# Reading a Binder Side Chain by Side Chain: 5-Hydroxyisourate Hydrolase

Our target is 5-hydroxyisourate hydrolase from Pleosporomycetidae.

Target sequence: MSTTETKPPITCHVLDTTVGRPAPSIPVLLTLHNPPPSLSSNPLTFSAQTNSDGRVTSWTPTSPFSASSVENVFQSEEGGEQMWSLRFDTEGYFGGRGVDTFFPEVEVRFRIKECQRGLRGGRREHFHVPVLLGPFGYTTYRGS

Starting binder, 78 residues: SELEREAARLQRKVRRAVRDGERLSDADFERLAEEIGRAYRRALREARRAPSRRLERLIAQFVGLMRVALILRDEAGN

The predicted pose of the binder on its target:
């Protein structure tokens, strides 16, 4: 079945620092914490798993009653600053490899400003969030 | 020591990768990251047997080198 080639405005990449390789098959939950009330009275959530290259390049809404894609809510003309988070379910990843970890999960909270969403004359930006994952320490940052 | 020589060697490789990143393949980054990972894990094993500030510094150095290598890998795939 053909799929869209359009990259979502939010992507991530998990890399395992203990072996220097991508971290595949990690469940990831993307949350918009403050959706415009017209779209939802509750946070909107989207799920994915990291692929064989450790990346997430598409998202699925978690609610069967939601028709909103990440693209649709990202481009919403309502509201200003959006508060997002990515939650990486990392316990299963290390557990399956026999590695003890301090982190049962990793969560990265970030904001996206109205001027960054291509609204009201602003430039639309892409938000890429790499996570360099170790069992007792991690690094995250806004990537390119 | 052997680990200190390896750290110096890997630092030079990482510096070259920073300079030449657009010419390097995914396989090149994978090999570099694998070399750093092996040195890191060896340093961890040695530190578990006989902790020392020397080994602590080496471990930190390998973590830093791995961070750079993986940032470059991510950028190449974007």
């Amino acid at each position: 079945m053909s799929t869209t080639e359009t990259k979502p405005p939010i992507t991530c990449h998990v890399l395992d620092t203990t072996v220097g390789r991508p971290a595949p098959s990690i469940p990831v939950l993307l949350t918009l914490h403050n959706p415009p009330p017209s779209l939802s009275s509750n946070p909107l959530t989207f799920s994915a798993q990291t692929n064989s290259d450790g990346r997430v390049t598409s998202w699925t809404p978690t609610s069967p009653f939601s028709a909103s894609s990440v693209e649709n809510v990202f481009q919403s003309e309502e509201g200003g600053e959006q508060m997002w988070s990515l939650r990486f379910d990392t316990e299963g990843y290390f557990g399956g490899r026999g590695v003890d970890t301090f982190f049962p999960e990793v969560e990265v909270r970030f904001r996206i400003k109205e001027c960054q969403r291509g609204l009201r004359g602003g430039r639309r930006e892409h938000f890429h969030v790499p996570v360099l994952l170790g069992p007792f320490g991690y690094t995250t940052y806004r990537g390119s | 020591s052997e680990l200190e020589r390896e750290a110096a060697r890997l630092q030079r490789k990482v510096r070259r990768a920073v300079r030449d990143g657009e010419r390097l393949s995914d396989a090149d980054f994978e090999r570099l990251a694998e070399e750093i990972g092996r040195a890191y894990r060896r340093a961890l094993r040695e530190a578990r047997r006989a902790p020392s500030r020397r080994l602590e510094r080496l471990i930190a150095q390998f973590v830093g080198l791995m961070r750079v290598a993986l940032i470059l890998r991510d950028e190449a795939g974007n």

Every structure and every binding effect here is a computed estimate, and only experiments could confirm it.

## The binder's tail and its two contact helices

Our first candidate is N78Y, in the loop that ends the binder. The N78Y variant is set against the parent sequence, meaning the best design so far, and its predicted binding is inferior. In the parent, N78 hydrogen-bonds to the target's R55 and H128, and its side chain also reaches the backbone of S144. The model gives Y78 no placement we can trust. Tyrosine is bulkier and lacks the amide group, so it probably cannot replace that set of bonds. The parent stays as it was.

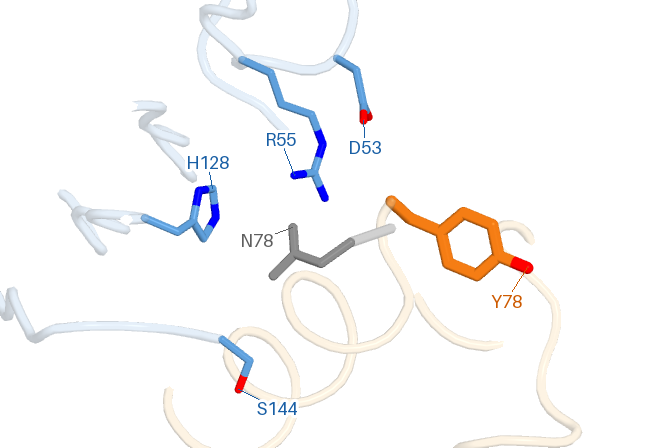
N78Y laid onto the earlier design's pose, with the old side chain in gray, the new one in orange and the target's D53, R55, H128 and S144 in blue. Here and below, any dashes link polar atoms that lie close in one sampled model; the discussion ignores those that don't recur across predictions.

The next candidate carries two replacements, Y40R on helix 2 and M66L on helix 3. As a result of Y40R and M66L together, much of the predicted affinity toward the target is lost. Y40 has only a marginal contact with the target's T18, while M66 packs against T17 and G20. Neither new side chain is placed reliably. Leucine is shorter than methionine, and arginine brings a charge, but the pair cannot tell us which change matters. The parent is kept.

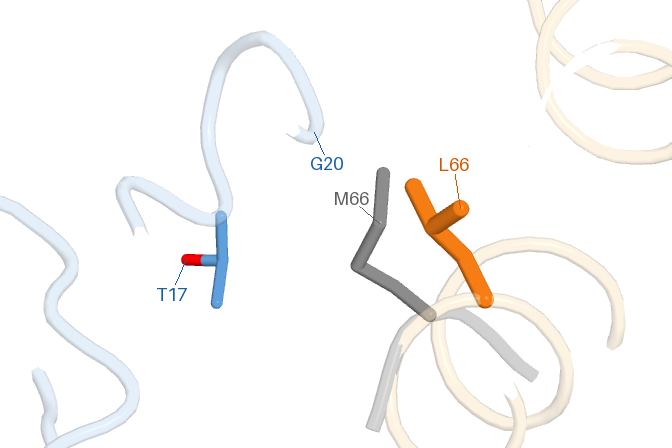
M66L beside the target's T17 and G20.

Now E34R, on helix 2. Flag on E34R: possible affinity loss, by the model's estimate. E34 forms a salt bridge with the target's R21. The replacement reverses the charge, and the modelled position of R34 is too uncertain to read. The likely reason is simple: arginine facing arginine should repel where glutamate attracted. We go on with the same parent.

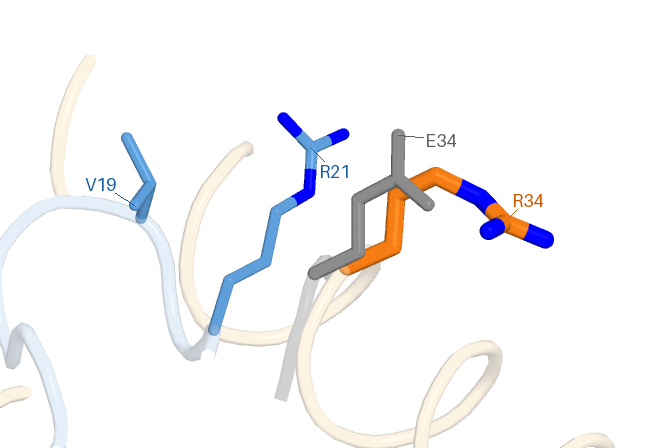
E34R beside the target's V19 and R21.

On helix 3 we try D74Q. When D74Q is modelled, the complex with the target is strongly destabilized. D74 is a busy residue: it hydrogen-bonds to the target's H13 and H128, forms a salt bridge with R55, and packs against P130. Its backbone also hydrogen-bonds to R55. The pose of Q74 is unclear, but glutamine is neutral, so the loss plausibly reflects the missing charge opposite R55. The parent does not change.

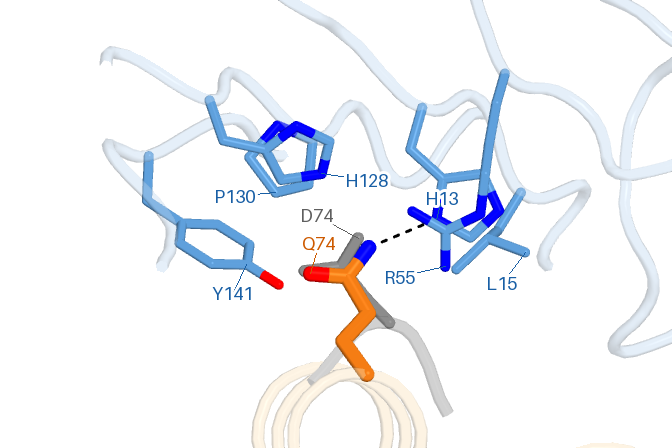
D74Q among the target's H13, L15, R55, H128, P130 and Y141.

The same position returns in a double candidate, R41Y on helix 2 with D74V on helix 3. With R41Y and D74V, the predicted hold of the binder on the target loosens greatly. The side chain of R41 hydrogen-bonds to the backbone of the target's T18, and D74 has the contacts we have just seen. Neither newcomer is confidently placed. Valine can offer R55 no charge either, which fits the D74Q result, though R41Y may share the blame. The parent stands.

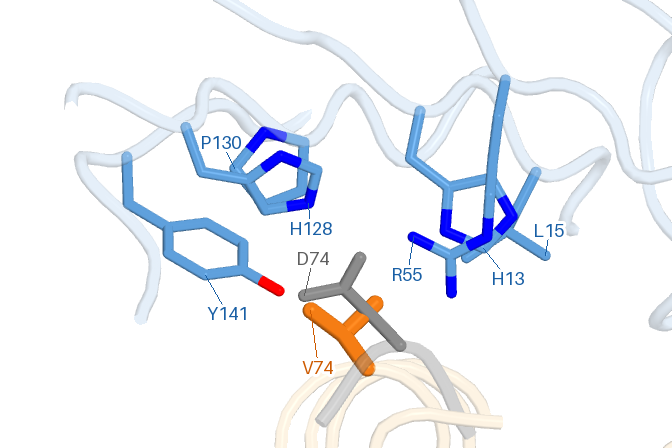
D74V laid onto the earlier design's pose, with the target's H13, L15, R55, H128, P130 and Y141.

## Helix 2 over the T18 loop

R41S lets us look at R41 alone. Should the binder carry R41S, its affinity for the target is expected to hold steady. The bond to the T18 backbone disappears, and S41 has no lasting contact with the target. Elsewhere, D74 gains packing against H13, while the binder's D26 comes near the target's D53, a pairing of like charges. The bond from R41 therefore seems to contribute little overall. A tie earns no promotion, so R41 remains in the parent.

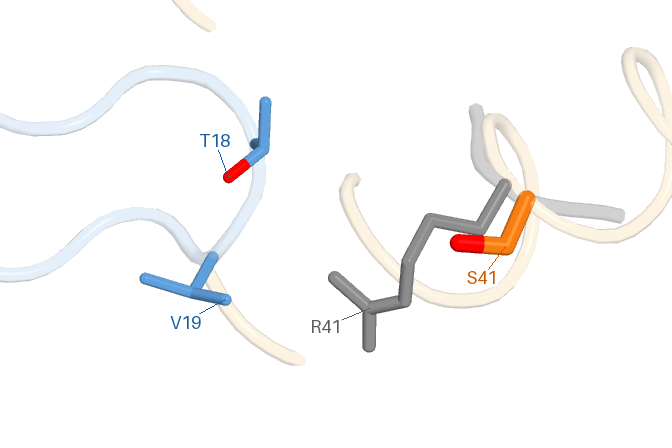
R41S beside the target's T18 and V19.

One helical turn away sits G37, and the next candidate joins G37K to R41N. The G37K and R41N variant is set against the parent sequence, and its predicted binding is far inferior. G37 only grazes the target's T18, and R41 holds the T18 backbone as before. The model settles on no dependable pose for K37 or N41. Since R41S was tolerated, suspicion leans toward the long, charged lysine in place of glycine, but this pair does not prove it. The parent is retained.

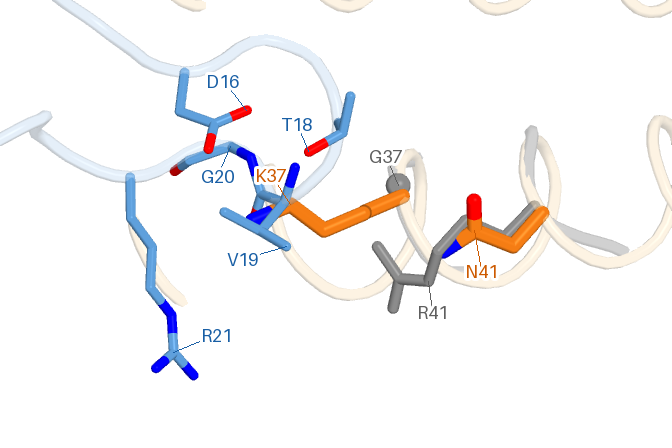
G37K and R41N laid onto the earlier design's pose, with the target's D16, T18, V19, G20 and R21.

## Helix 3 and the outer parts of the binder

Late on helix 3 we replace a glutamate, E75L. As a result of E75L, predicted affinity toward the target is lost by a wide margin. Yet E75 has only a slight contact with the target's S144, and L75 cannot be placed with confidence. The contacts do not explain so large a drop. The parent is unchanged.

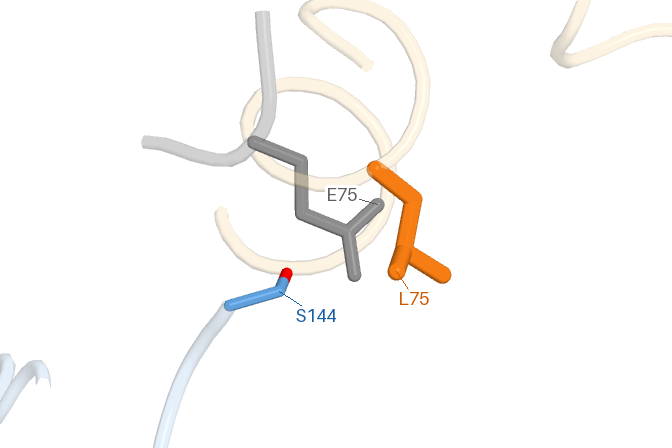
E75L beside the target's S144.

Next come M66L and R73W, both on helix 3. Flag on M66L with R73W: possible affinity loss, and a large one in the model. M66 packs against the target's T17 and G20. R73 packs against P22 and forms a salt bridge with D53. Neither replacement has a pose worth interpreting. Tryptophan gives up the charge that pairs with D53, but M66L has changed too, so the cause stays open. We keep the parent.

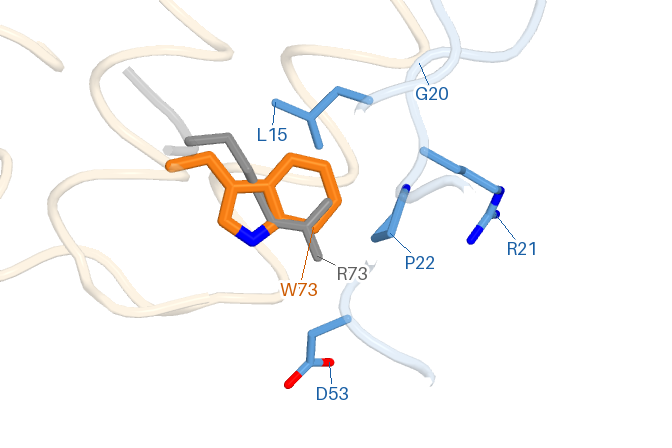
R73W among the target's L15, G20, R21, P22 and D53.

The next candidate moves away from the contact surface: D26L on helix 2 and A50G in a loop. When D26L and A50G are modelled together, the complex with the target is stabilized. Neither residue has a steady contact with the target, before or after. The one recorded gain is indirect, with the binder's R73 now packing against the target's L15. That is thin evidence for a mechanism, and the two changes cannot be separated. Both are carried forward, and this becomes the new parent.

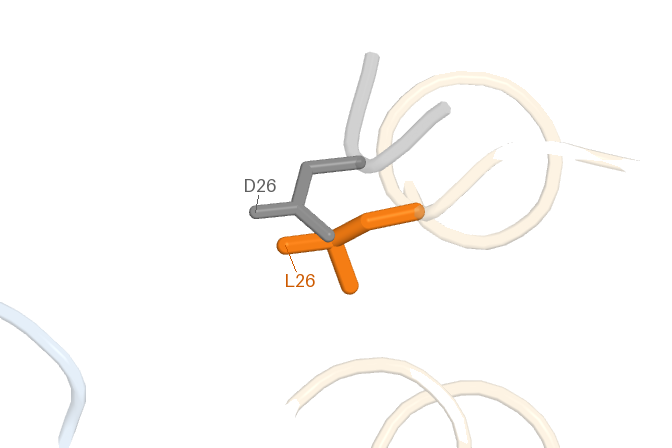
D26L, with no target residue close enough to be drawn.

Near the end of helix 3 we try G77E. With G77E, the predicted hold of the binder on the target loosens greatly. G77 uses its backbone to hydrogen-bond to the target's R55. Where E77 would settle is uncertain. Glutamate could in principle attract R55, so charge alone does not account for the loss; the added bulk may disturb the backbone contact. The parent, with L26 and G50, remains.

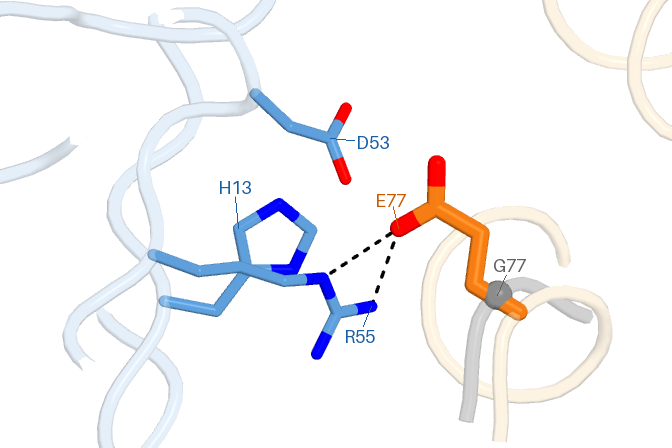
G77E beside the target's H13, D53 and R55.

## Helix 3 along the target's strands

Two conservative replacements arrive together, R67K and I71L. Should the binder carry R67K and I71L, its affinity for the target is predicted to hold steady. R67 packs against the target's L132 and hydrogen-bonds to T139; K67 does both and also packs against T139. L71 keeps the packing of I71 against Y141. The binder's L70 loses its contact with L132. Similar chemistry at both positions probably preserves most of what matters. With no gain to bank, R67 and I71 stay in the parent.

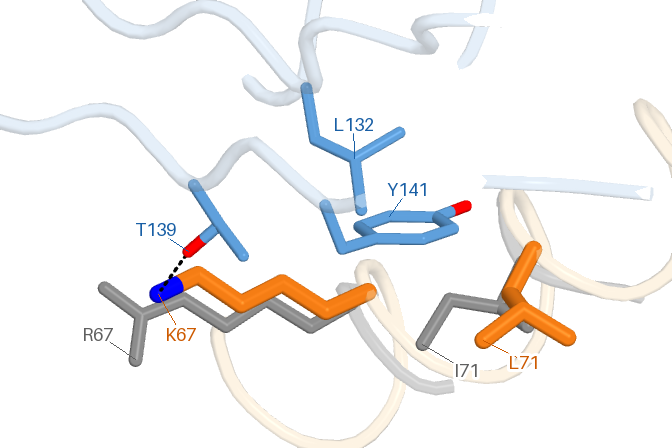
R67K and I71L beside the target's L132, T139 and Y141.

We come back to R73, this time with R73I. The R73I variant is set against the parent sequence, and its predicted binding is far superior. On paper, contacts are given up: R73 packs against the target's L15 and P22 and pairs with D53, whereas I73 only skims L15, G20 and R55. But R73 also sits near R55, another positive charge, and isoleucine removes that repulsion. This can be only part of the story, because R73W removed it too, in a pair that lost. R73I is carried forward into a new parent.

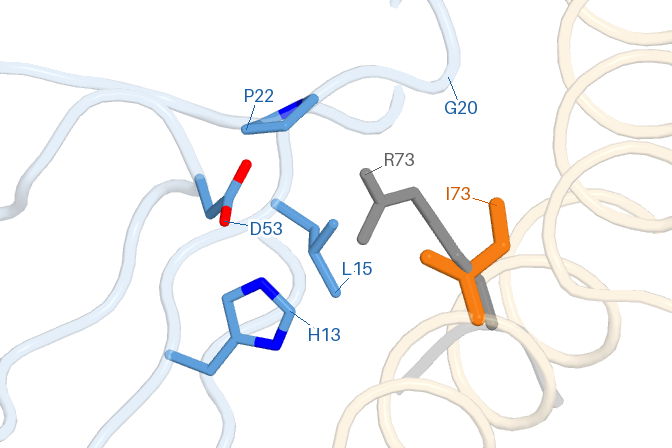
R73I among the target's H13, L15, G20, P22 and D53.

A33Y puts a large aromatic residue on helix 2. As a result of A33Y, much of the predicted affinity toward the target is lost. Judged by its own contacts, Y33 looks busy: it packs against the target's T17, V19 and G20 and bonds to the T17 backbone, where A33 only packed against G20. The binder's E30 also gains a salt bridge with R21, and I73 packs against L15. But Y40 and R41 lose their contacts with T18, and M66 loses T17. The large ring probably pushes its neighbors out of place. The parent keeps A33.

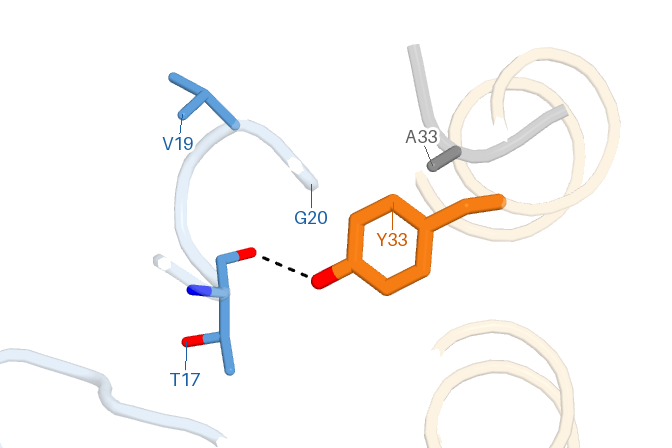
A33Y beside the target's T17, V19 and G20.

R67 returns with a greasy replacement, R67L. Flag on R67L: possible affinity loss, again a large one by prediction. L67 still packs against the target's L132, but the hydrogen bond to T139 is gone. Lysine, which kept that bond, held level in its pair. So the polar reach to T139 is probably what leucine lacks. The parent keeps R67.

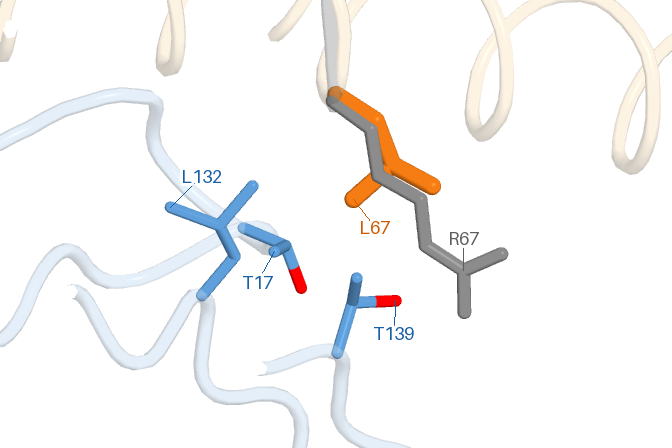
R67L beside the target's T17, L132 and T139.

## Helix 2 near R21 and T18

At position 34 we now try a shorter acid, E34D. When E34D is modelled, the complex with the target is essentially unaffected. D34 makes the same salt bridge with the target's R21 that E34 makes. The negative charge appears to matter more here than the length of the side chain. E34 stays in the parent.

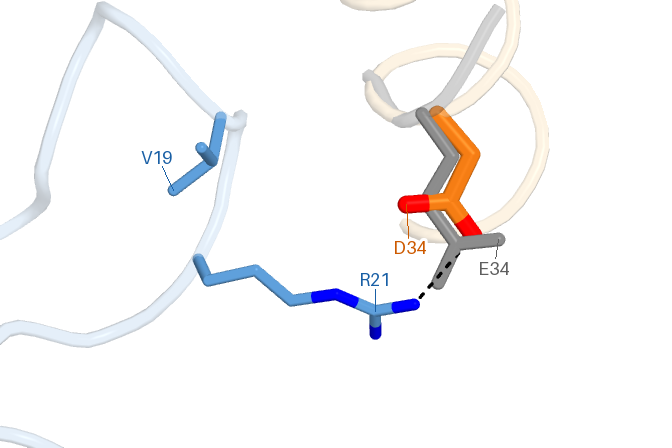
E34D beside the target's V19 and R21.

Position 37 comes up again, with G37A. With G37A, the predicted hold of the binder on the target tightens. G37 barely met the target's T18; A37 packs against V19. The R41 bond to the T18 backbone drops out, a loss that R41S already suggested is affordable. A single methyl group probably adds useful contact without crowding. G37A is carried forward.

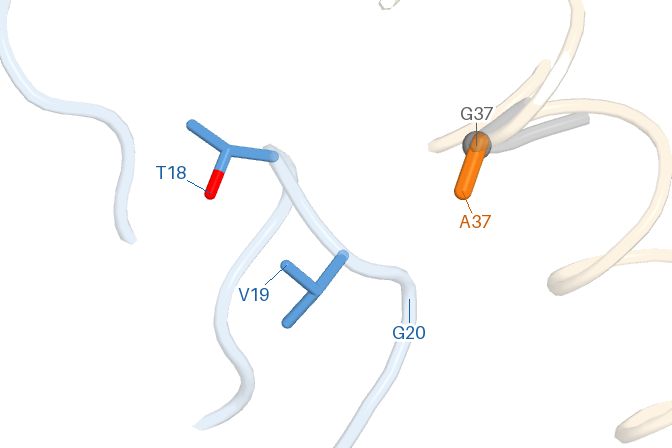
G37A beside the target's T18, V19 and G20.

## The assembled interface

That candidate is the best overall. It combines D26L, A50G, R73I and G37A, and it is predicted to bind far better than the starting design.

Final binder: SELEREAARLQRKVRRAVRDGERLSLADFERLAEEIARAYRRALREARRGPSRRLERLIAQFVGLMRVALILIDEAGN

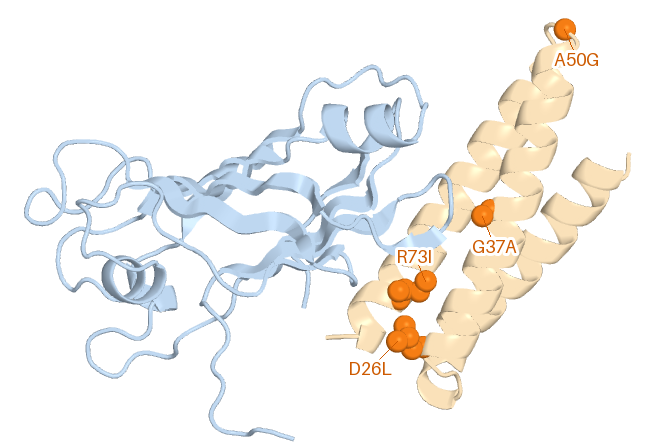
The whole final complex, with the target in pale blue, the binder in pale orange and the side chains that differ from the start as orange spheres.

## What this target wants from a binder

The predictions favor an acid at position 74, facing the target's H13, H128 and R55. Neutral glutamine fails there, and so does valine, though valine came with a second change. Beside it, they favor asparagine at 78 and glycine at 77.

Opposite the target's R21, position 34 wants a negative charge. Aspartate serves about as well as glutamate, while arginine is predicted to hurt.

Position 67 wants a side chain that packs against L132 and also bonds to T139. Arginine does this, and lysine appears to; leucine manages only the packing. Nearby, L70 packs against L15, T17, G20 and L132, but no replacement tests it. At 71, isoleucine and leucine both seem acceptable.

Where helix 2 runs close to the target, small residues are favored: alanine at 33 and at 37. Tyrosine at 33 is costly despite its many contacts, and lysine at 37 looks risky, though it was tried only alongside R41N. R41 itself seems dispensable, at least when serine replaces it.

At 73, isoleucine is strongly favored over arginine, so a salt bridge is not automatically worth keeping. Some questions stay open. M66L appears only in losing pairs, so its own effect is unknown, as is that of Y40R. E75L is unfavorable for reasons the contacts do not show. D26L and A50G help as a pair without touching the target.

The broad advice, as far as these predictions go, is to match charge at R21 and R55, keep the polar reach to T139, stay small where helix 2 comes close, and judge a replacement by what its neighbors lose as well as by what it gains.